The target is a DUF3303 domain-containing protein from Alicyclobacillus.

Target sequence: MLFHVTARHDIDNCGMYNDEVRQALQEFLPTMPSRCQELDVKVHFAVAGHPDHVFYLLVEADDLTAICTLLCEVPMKQEFDIKPVRRVDRTNAIG

Starting nanobody, numbered sequentially along the chain: QVKLQESGGGLVQPGGSLRLSCASSVPLSSFDAHGWYRQAPGKQRELVAGILSDGDTHYADSVKGRFTISRDDAKNTVFLQMNSLTTEDTAVYYCNAMIFEDFQFLRYWGQGTQVTVSS

A model of the two together, with the target as the first chain:
């Protein structure tokens, strides 16, 4: 099942301007592939929205609890919006 | 190689103004964020001002209302306008650029420019 994640943080918790958050992220992020494998979570993409201090992710898991566990381990104060989604692009119809 | 070069530092009296420039050897759009940091003698380097690729800005509380960061993408240059300077603003000012790539923060630094505020 696919889920879309919106992860918002304020500027005081942004890794671009908060050295403590950036250092914690630099230690955590290399472990994320192994943690995703342990939780059976697949990250299809992760992108940053610079104007809004936001990350957008498309993730796949059988269990929403696994996604919540993964996201809460990220060492940055954030708010999450997690929605079940389905793919609607039929390859050749859009590009 | 990415190279950042600061200019515009010098000696100024309290209440005076300076404008710092940071010339980039590559387009500013190559980075996610730009900033100015400063380091006074015996202190740690601290963030002064930051500007994102969309123009969103962030300032340290100690400089809000006095300093203005800006960018000119056509000239590959980031600026820091410093007004109402005090002796507490005396420091080496460093230009910084940052990119978040492959889940890592990559930082690039200039050599620094001295700002001295003295009566």
């Amino acid at each position: 099942m696919l889920f879309h994640v919106t992860a918002r943080h304020d500027i005081d918790n942004c890794g671009m301007y908060n050295d403590e958050v950036r250092q914690a992220l630099q230690e955590f992020l290399p472990t994320m592939p192994s943690r995703c494998q342990e939780l059976d979570v697949k990250v299809h993409f992760a992108v940053a929205g610079h104007p809004d201090h936001v990350f957008y992710l498309l993730v796949e898991a059988d269990d929403l609890t696994a996604i919540c566990t993964l996201l809460c381990e990220v060492p940055m104060k954030q708010e999450f919006d997690i929605k079940p989604v389905r793919r609607v692009d039929r390859t050749n119809a859009i590009g | 190689q990415v190279k950042l070069q600061e200019s515009g530092g010098g000696l100024v009296q309290p209440g005076g103004s300076l404008r710092l420039s940071c010339a980039s050897s590559v387009p500013l759009s190559s980075f996610d964020a730009h900033g100015w940091y400063r380091q006074a003698p015996g202190k740690q380097r601290e963030l002064v001002a930051g500007i994102l690729s969309d123009g969103d800005t962030h300032y340290a509380d100690s400089v809000k209302g006095r300093f203005t960061i800006s960018r000119d993408d056509a000239k590959n240059t980031v600026f820091l306008q410093m007004n109402s300077l005090t002796t507490e603003d005396t420091a080496v000012y460093y230009c910084n650029a940052m990119i978040f790539e492959d889940f890592q923060f990559l930082r690039y630094w200039g050599q620094g420019t001295q700002v001295t505020v003295s009566s």

All structures and binding outcomes here come from computer predictions, and none has been measured.

## Variant 1

With L52S, D54T, F103W and F105Q, affinity will probably drop sharply. No reliable pose emerges. In the starting design, CDR3's Phe105 lies against the target's Gly15, Met16, Arg22, Leu25 and Gln26, while CDR2's Leu52 meets its Tyr17 and His53. Making both polar plausibly sacrifices hydrophobic packing.

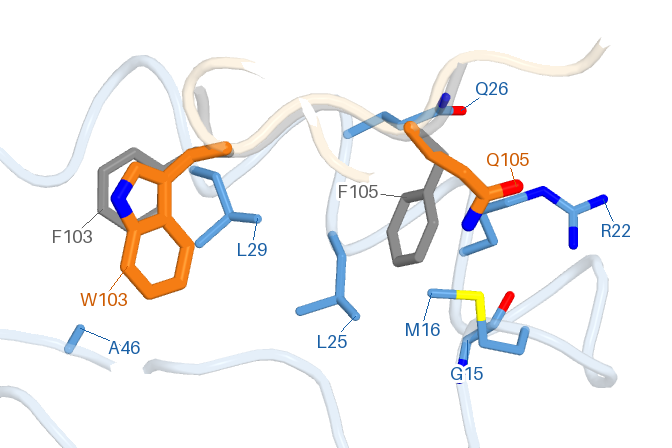
F105Q and F103W overlaid on the earlier pose near target Met16, Arg22 and Leu29, with old side chains gray, new ones orange and target residues blue. Dashes in these pictures mark polar contacts in a single prediction; some don't hold up in repeat predictions, and the text doesn't count them.

## Variant 2

Once H58K, F103M and R107E are in the sequence, predicted affinity is much higher. In CDR2, Lys58 keeps the histidine's contacts with target Ile11 and Tyr17 and adds a salt bridge to Asp12. In CDR3, Glu107 turns a like-charge encounter with target Arg22 into another salt bridge, while Met103 still touches Leu29. Better charge matching is the likely explanation. This becomes the working design.

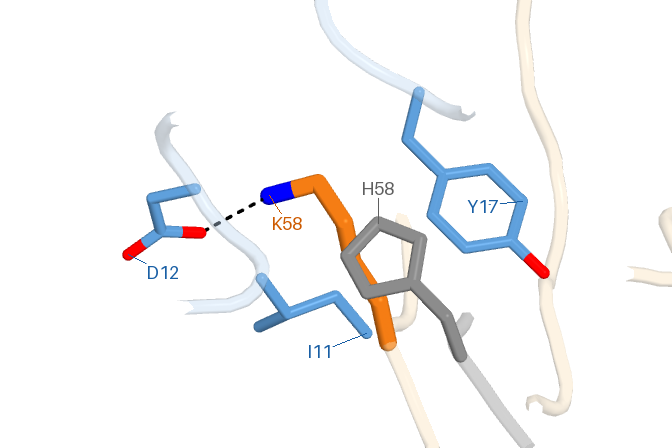
H58K beside target Ile11, Asp12 and Tyr17.

## Variant 3

Introducing D32N and S53T greatly lowers predicted affinity. CDR1's Asp32 packs against target Met16 and His50 and hydrogen-bonds to the latter; asparagine retains only Met16. Thr53 settles against target Pro51, which serine only grazed. Losing the histidine contact may be the main cost.

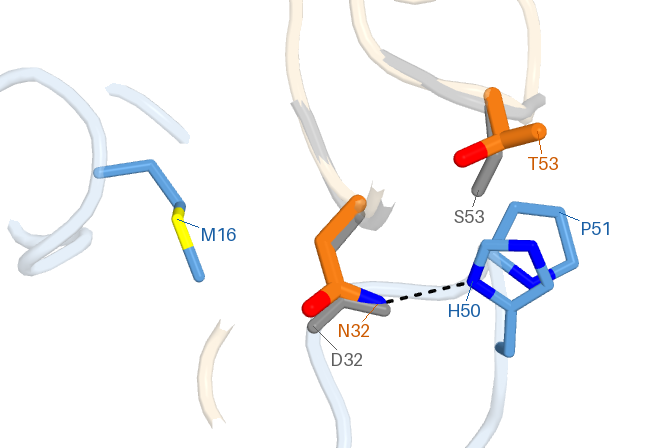
D32N and S53T with target Met16, His50 and Pro51.

## Variant 4

D54W, T57W, M98Y and F100R likely make a far poorer binder. The complex cannot be modelled confidently. CDR3's Phe100 rests on target Leu29 and Phe55, an unwelcoming place for arginine's charge, and tyrosine may crowd the spot where Met98 meets target Met16 and Arg22.

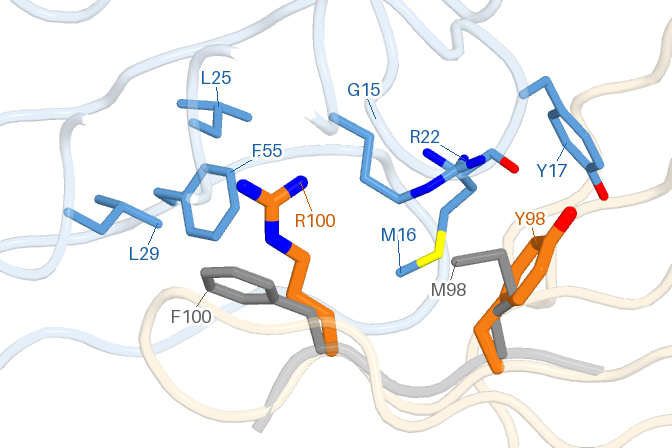
M98Y and F100R overlaid on the earlier pose near target Met16, Arg22, Leu29 and Phe55.

## Variant 5

For the S53T, K58H and M98L variant, predicted affinity falls. His58 offers target Asp12 a hydrogen bond in place of the salt bridge, Leu98 keeps methionine's partners, and Thr53 makes no steady contact. The framework gains bonds to target Asp19 and Arg22, while contacts around Tyr17 reshuffle. The weaker pairing with Asp12 could explain the decline.

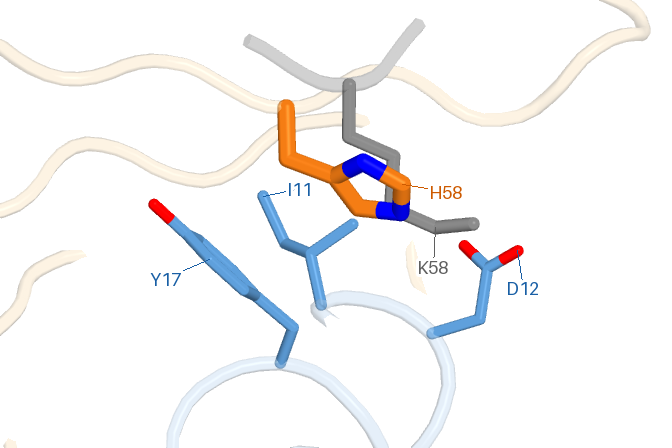
K58H beside target Ile11, Asp12 and Tyr17.

## Variant 6

With I51M and L52I, affinity will probably decrease. In CDR2, Met51 preserves the backbone hydrogen bond to target Tyr17. Ile52 still meets Tyr17 and His53 but no longer reaches Ile11, a small loss of packing that may matter in this setting.

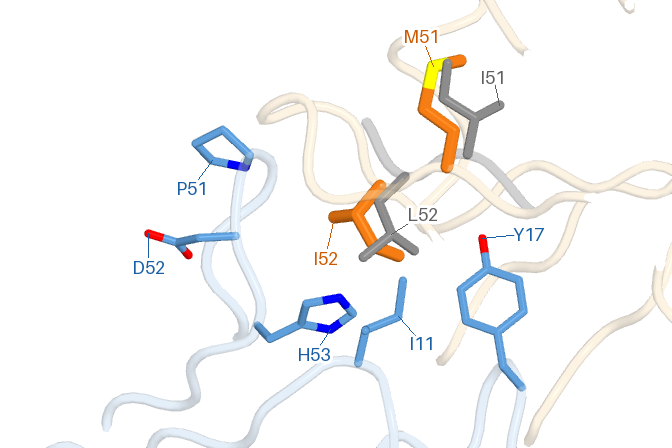
L52I and I51M near target Ile11, Tyr17 and His53.

## Variant 7

Once G50L and D54A are in, expected affinity is much lower. No convincing pose remains. The binder's Gly50 just brushes target Tyr17, so leucine may take up room that ring needs. Alanine also shortens the side chain resting on target Pro51, and the two effects cannot be separated.

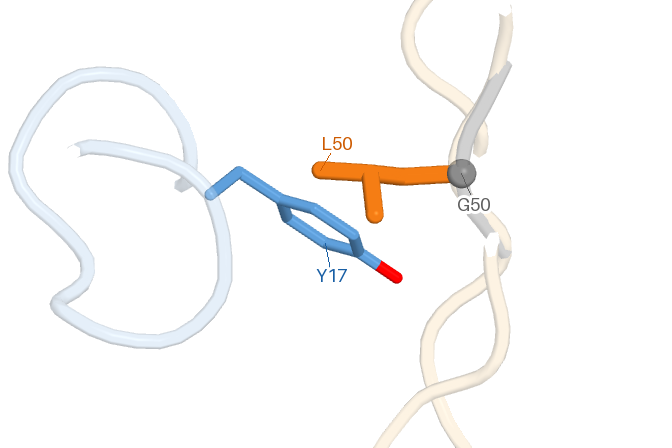
G50L overlaid on the earlier pose beside target Tyr17.

## Variant 8

Introducing F100A and F105T sharply lowers predicted affinity. The binding mode becomes uncertain. These two CDR3 rings cover target Leu29, Phe55 and the surface from Gly15 to Gln26, and small side chains presumably cannot bury as much.

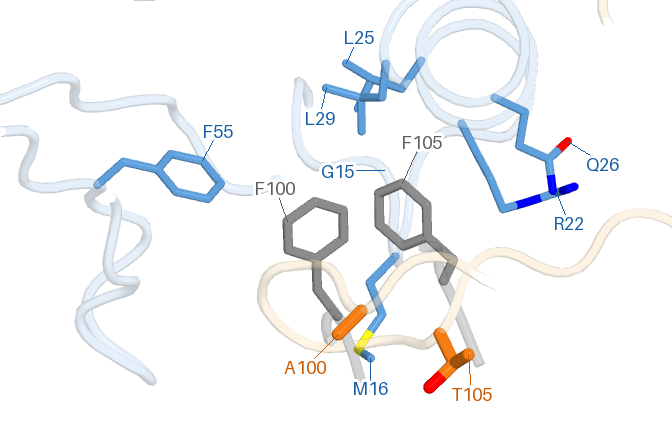
F105T and F100A with target Met16, Arg22, Leu25, Leu29 and Phe55.

## Variant 9

A33N and I99L likely give a poorer binder. CDR1's Asn33 touches target Met16 and Tyr17 as alanine did, and Leu99 remains peripheral. Neighbouring His34 loses its backbone hydrogen bond to Tyr17, perhaps because the larger, polar asparagine fits this hydrophobic spot less well.

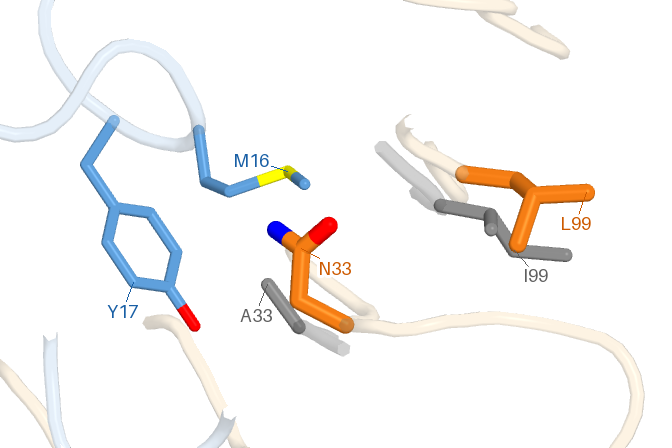
A33N and I99L near target Met16 and Tyr17.

## Variant 10

Combining I51M, L52I, S53T and M98L makes predicted affinity rise. The backbone bond to target Tyr17 passes from binder residue 51 to Ile52, which packs on Met16 and Tyr17. The binder's Asp56 gains hydrogen bonds to Tyr17, and framework Arg45 pairs with target Asp19, although Ala33 and His34 lose their Tyr17 contacts.

All four mutations appeared in weaker variants. Together, with Lys58 retained, they seem to let CDR2 settle differently. This is now the working design.

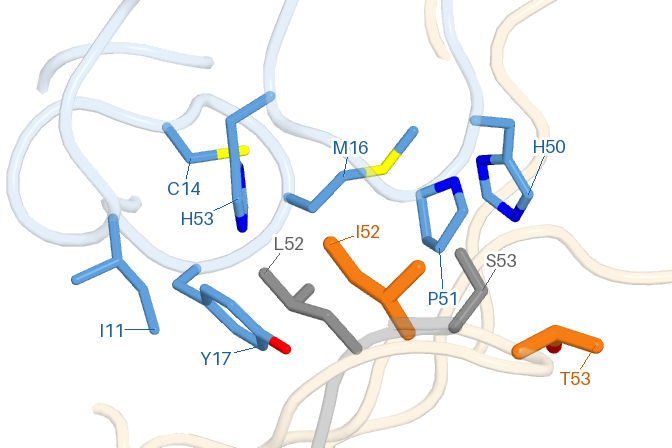
L52I and S53T near target Met16, Tyr17, His50 and Pro51.

## Variant 11

With I52E, N96T, L98I and F105L, affinity will probably fall steeply. Glu52 hydrogen-bonds to target Tyr17, His50 and His53, but leaves Met16, and the binder's Asp56 loses its bonds to Tyr17 and His53. Leu105 also leaves Met16, and Ile98 no longer reaches target Arg22. The new polar contacts apparently cannot repay these losses.

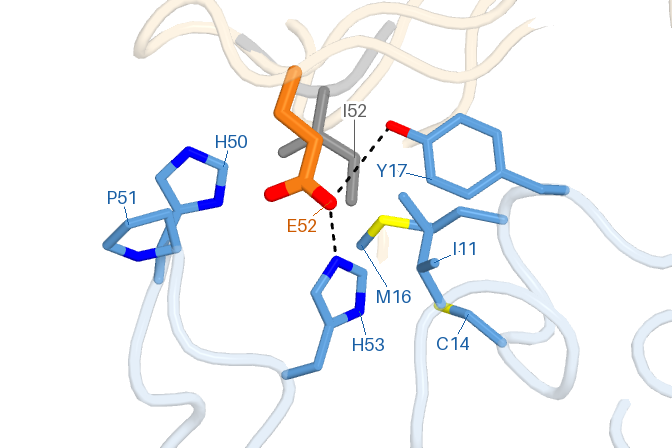
I52E among target Met16, Tyr17, His50 and His53.

## Variant 12

Once D32N, I52S and F100W are present, predicted affinity is far lower. There is no dependable pose. All three original binder residues touch target Met16. Serine removes much of the hydrophobic surface at 52, and tryptophan may be too large where Phe100 meets target Leu29 and Phe55.

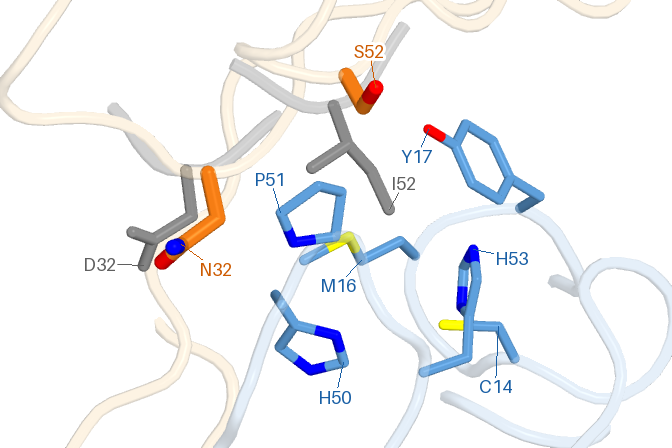
I52S and D32N near target Met16, Tyr17 and His50.

## Variant 13

Introducing G50I, T53R, L98F and M103A greatly reduces expected affinity. The binder finds no well-defined placement. Added bulk at Gly50, beside target Tyr17, and at Leu98, against target Met16 and Arg22, is suspect. Thr53 and Met103 made only glancing contacts.

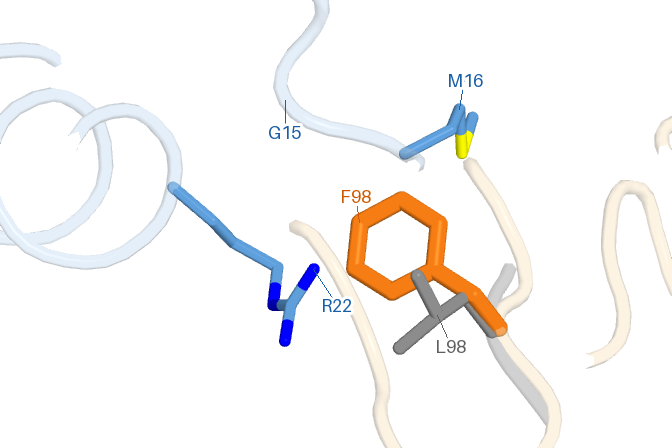
L98F overlaid on the earlier pose near target Gly15, Met16 and Arg22.

## Variant 14

D102N and L106E likely make a better binder. Neither CDR3 position touches the target consistently, before or after, and Phe100 even loses its contact with target Met16. The contacts do not explain the gain. Both mutations join the working design.

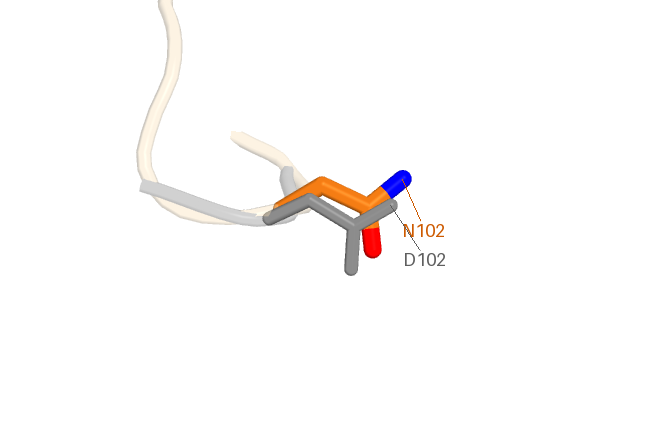
D102N, with no target residue close enough to be drawn.

## Variant 15

For the D32E, G50Y, T53N and F105L variant, predicted affinity falls a long way. No trustworthy complex forms. Tyrosine at 50 could crowd target Tyr17, while leucine at 105 gives up the ring spanning target Met16 and Leu25. Binder Thr53, whose backbone now bonds to target His50, changes too, so the cause is unresolved.

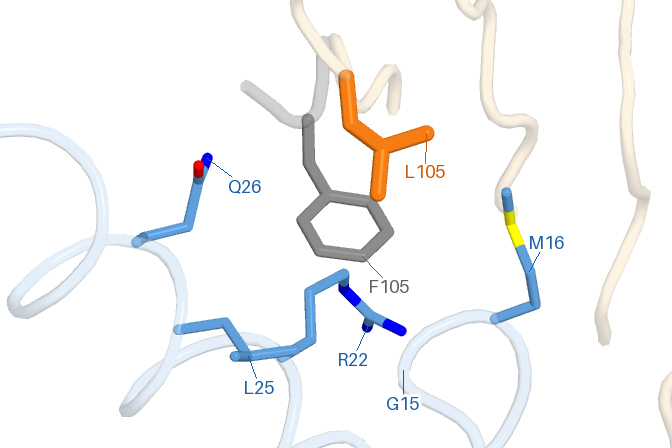
F105L overlaid on the earlier pose near target Met16, Arg22, Leu25 and Gln26.

## Variant 16

With G50W, D54G and L98Y, affinity will probably decrease greatly. The pose is again uncertain. The binder's Asp54 only skims target Pro51, so the likelier trouble is the large rings introduced beside target Tyr17 and against Met16 and Arg22.

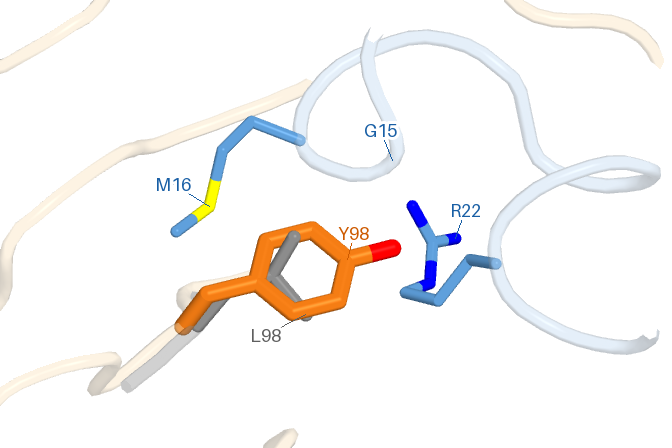
L98Y overlaid on the earlier pose near target Gly15, Met16 and Arg22.

## Variant 17

Once D32V and D56Y are in place, predicted affinity is much lower. No pose can be assigned with confidence. CDR2's Asp56 hydrogen-bonds to target Tyr17 and His53, an arrangement that bulky tyrosine is unlikely to reproduce. Valine also replaces the acid beside target Met16.

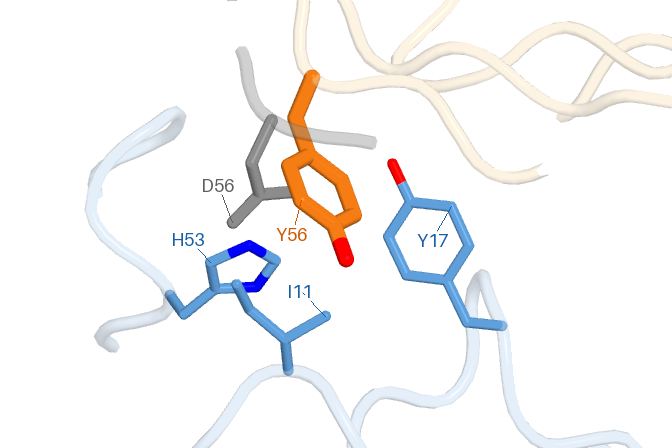
D56Y near target Ile11, Tyr17 and His53.

## Variant 18

Introducing D54E, L98E, F105I and E107D strongly lowers predicted affinity. Glu98 adds a salt bridge to target Arg22, and Asp107 keeps the existing one. However, Ile105 trades target Gly15 and Met16 for Leu29, and CDR2 loses contacts with His50, Pro51 and His53. The extra ion pair seems a poor exchange for that packing, especially with a charge against Met16.

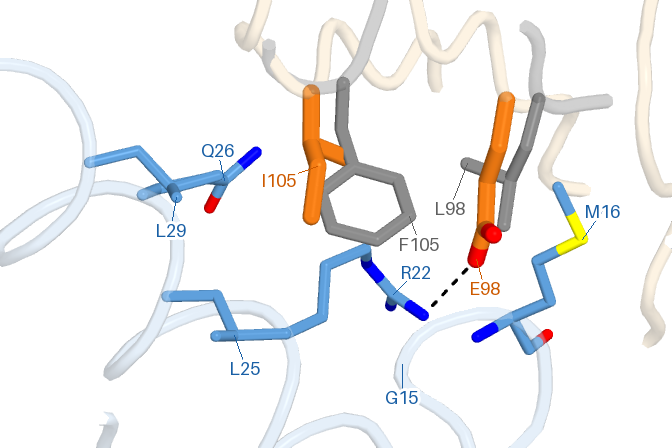
F105I and L98E near target Met16, Arg22, Leu25 and Leu29.

## Variant 19

D32N and I52A likely give a much poorer binder. Ala52 keeps the backbone bond to target Tyr17 and touches His50, but loses isoleucine's packing on Met16, Tyr17 and Pro51. The binder's Asn32 and Phe105 also withdraw from Met16, suggesting that its hydrophobic cover has come apart.

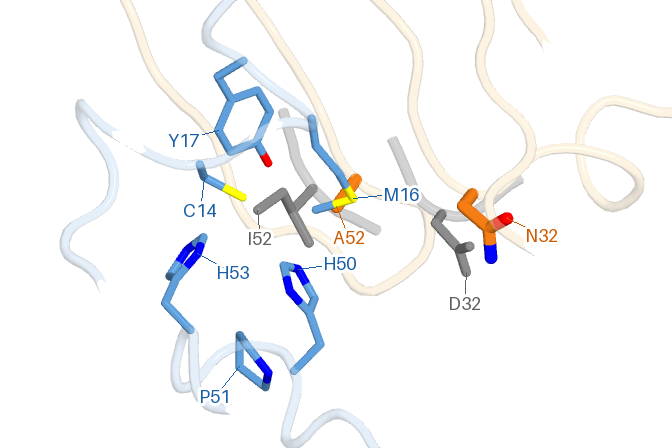
I52A and D32N near target Met16, Tyr17, His50 and Pro51.

## What the target wants

The best design overall is variant 14, predicted to bind far better than the start, with a confidently modelled interface. It carries I51M, L52I, S53T, H58K, M98L, D102N, F103M, L106E and R107E.

Final sequence: QVKLQESGGGLVQPGGSLRLSCASSVPLSSFDAHGWYRQAPGKQRELVAGMITDGDTKYADSVKGRFTISRDDAKNTVFLQMNSLTTEDTAVYYCNALIFENMQFEEYWGQGTQVTVSS

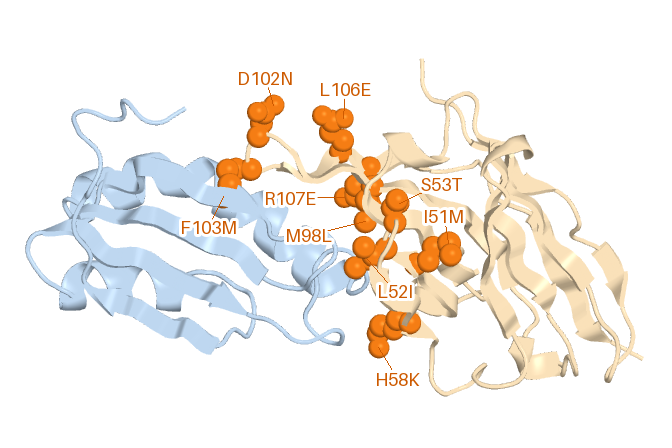
The final complex, with the target pale blue, the binder pale orange and side chains that differ from the start as orange spheres.

The predictions favor close hydrophobic packing around the target's Met16 and Tyr17, supplied by aliphatic residues at binder positions 52 and 98, a small Ala33 and framework Leu47. They favor phenylalanine at 100, against target Leu29 and Phe55, and at 105, across Met16, Arg22, Leu25 and Gln26.

Around that core, they favor complementary polar groups: Lys58 for target Asp12, Glu107 and Tyr37 for Arg22, Arg45 for Asp19, and Asp56 for Tyr17 and His53.

Every variant that enlarges Gly50, replaces Asp32 or either phenylalanine at 100 and 105, puts an aromatic at 98, or makes 52 small or polar fares much worse in prediction. These mutations always come with others, so individual blame remains an inference. Together, the predictions argue against crowding the core or trading its packing for extra polar bonds.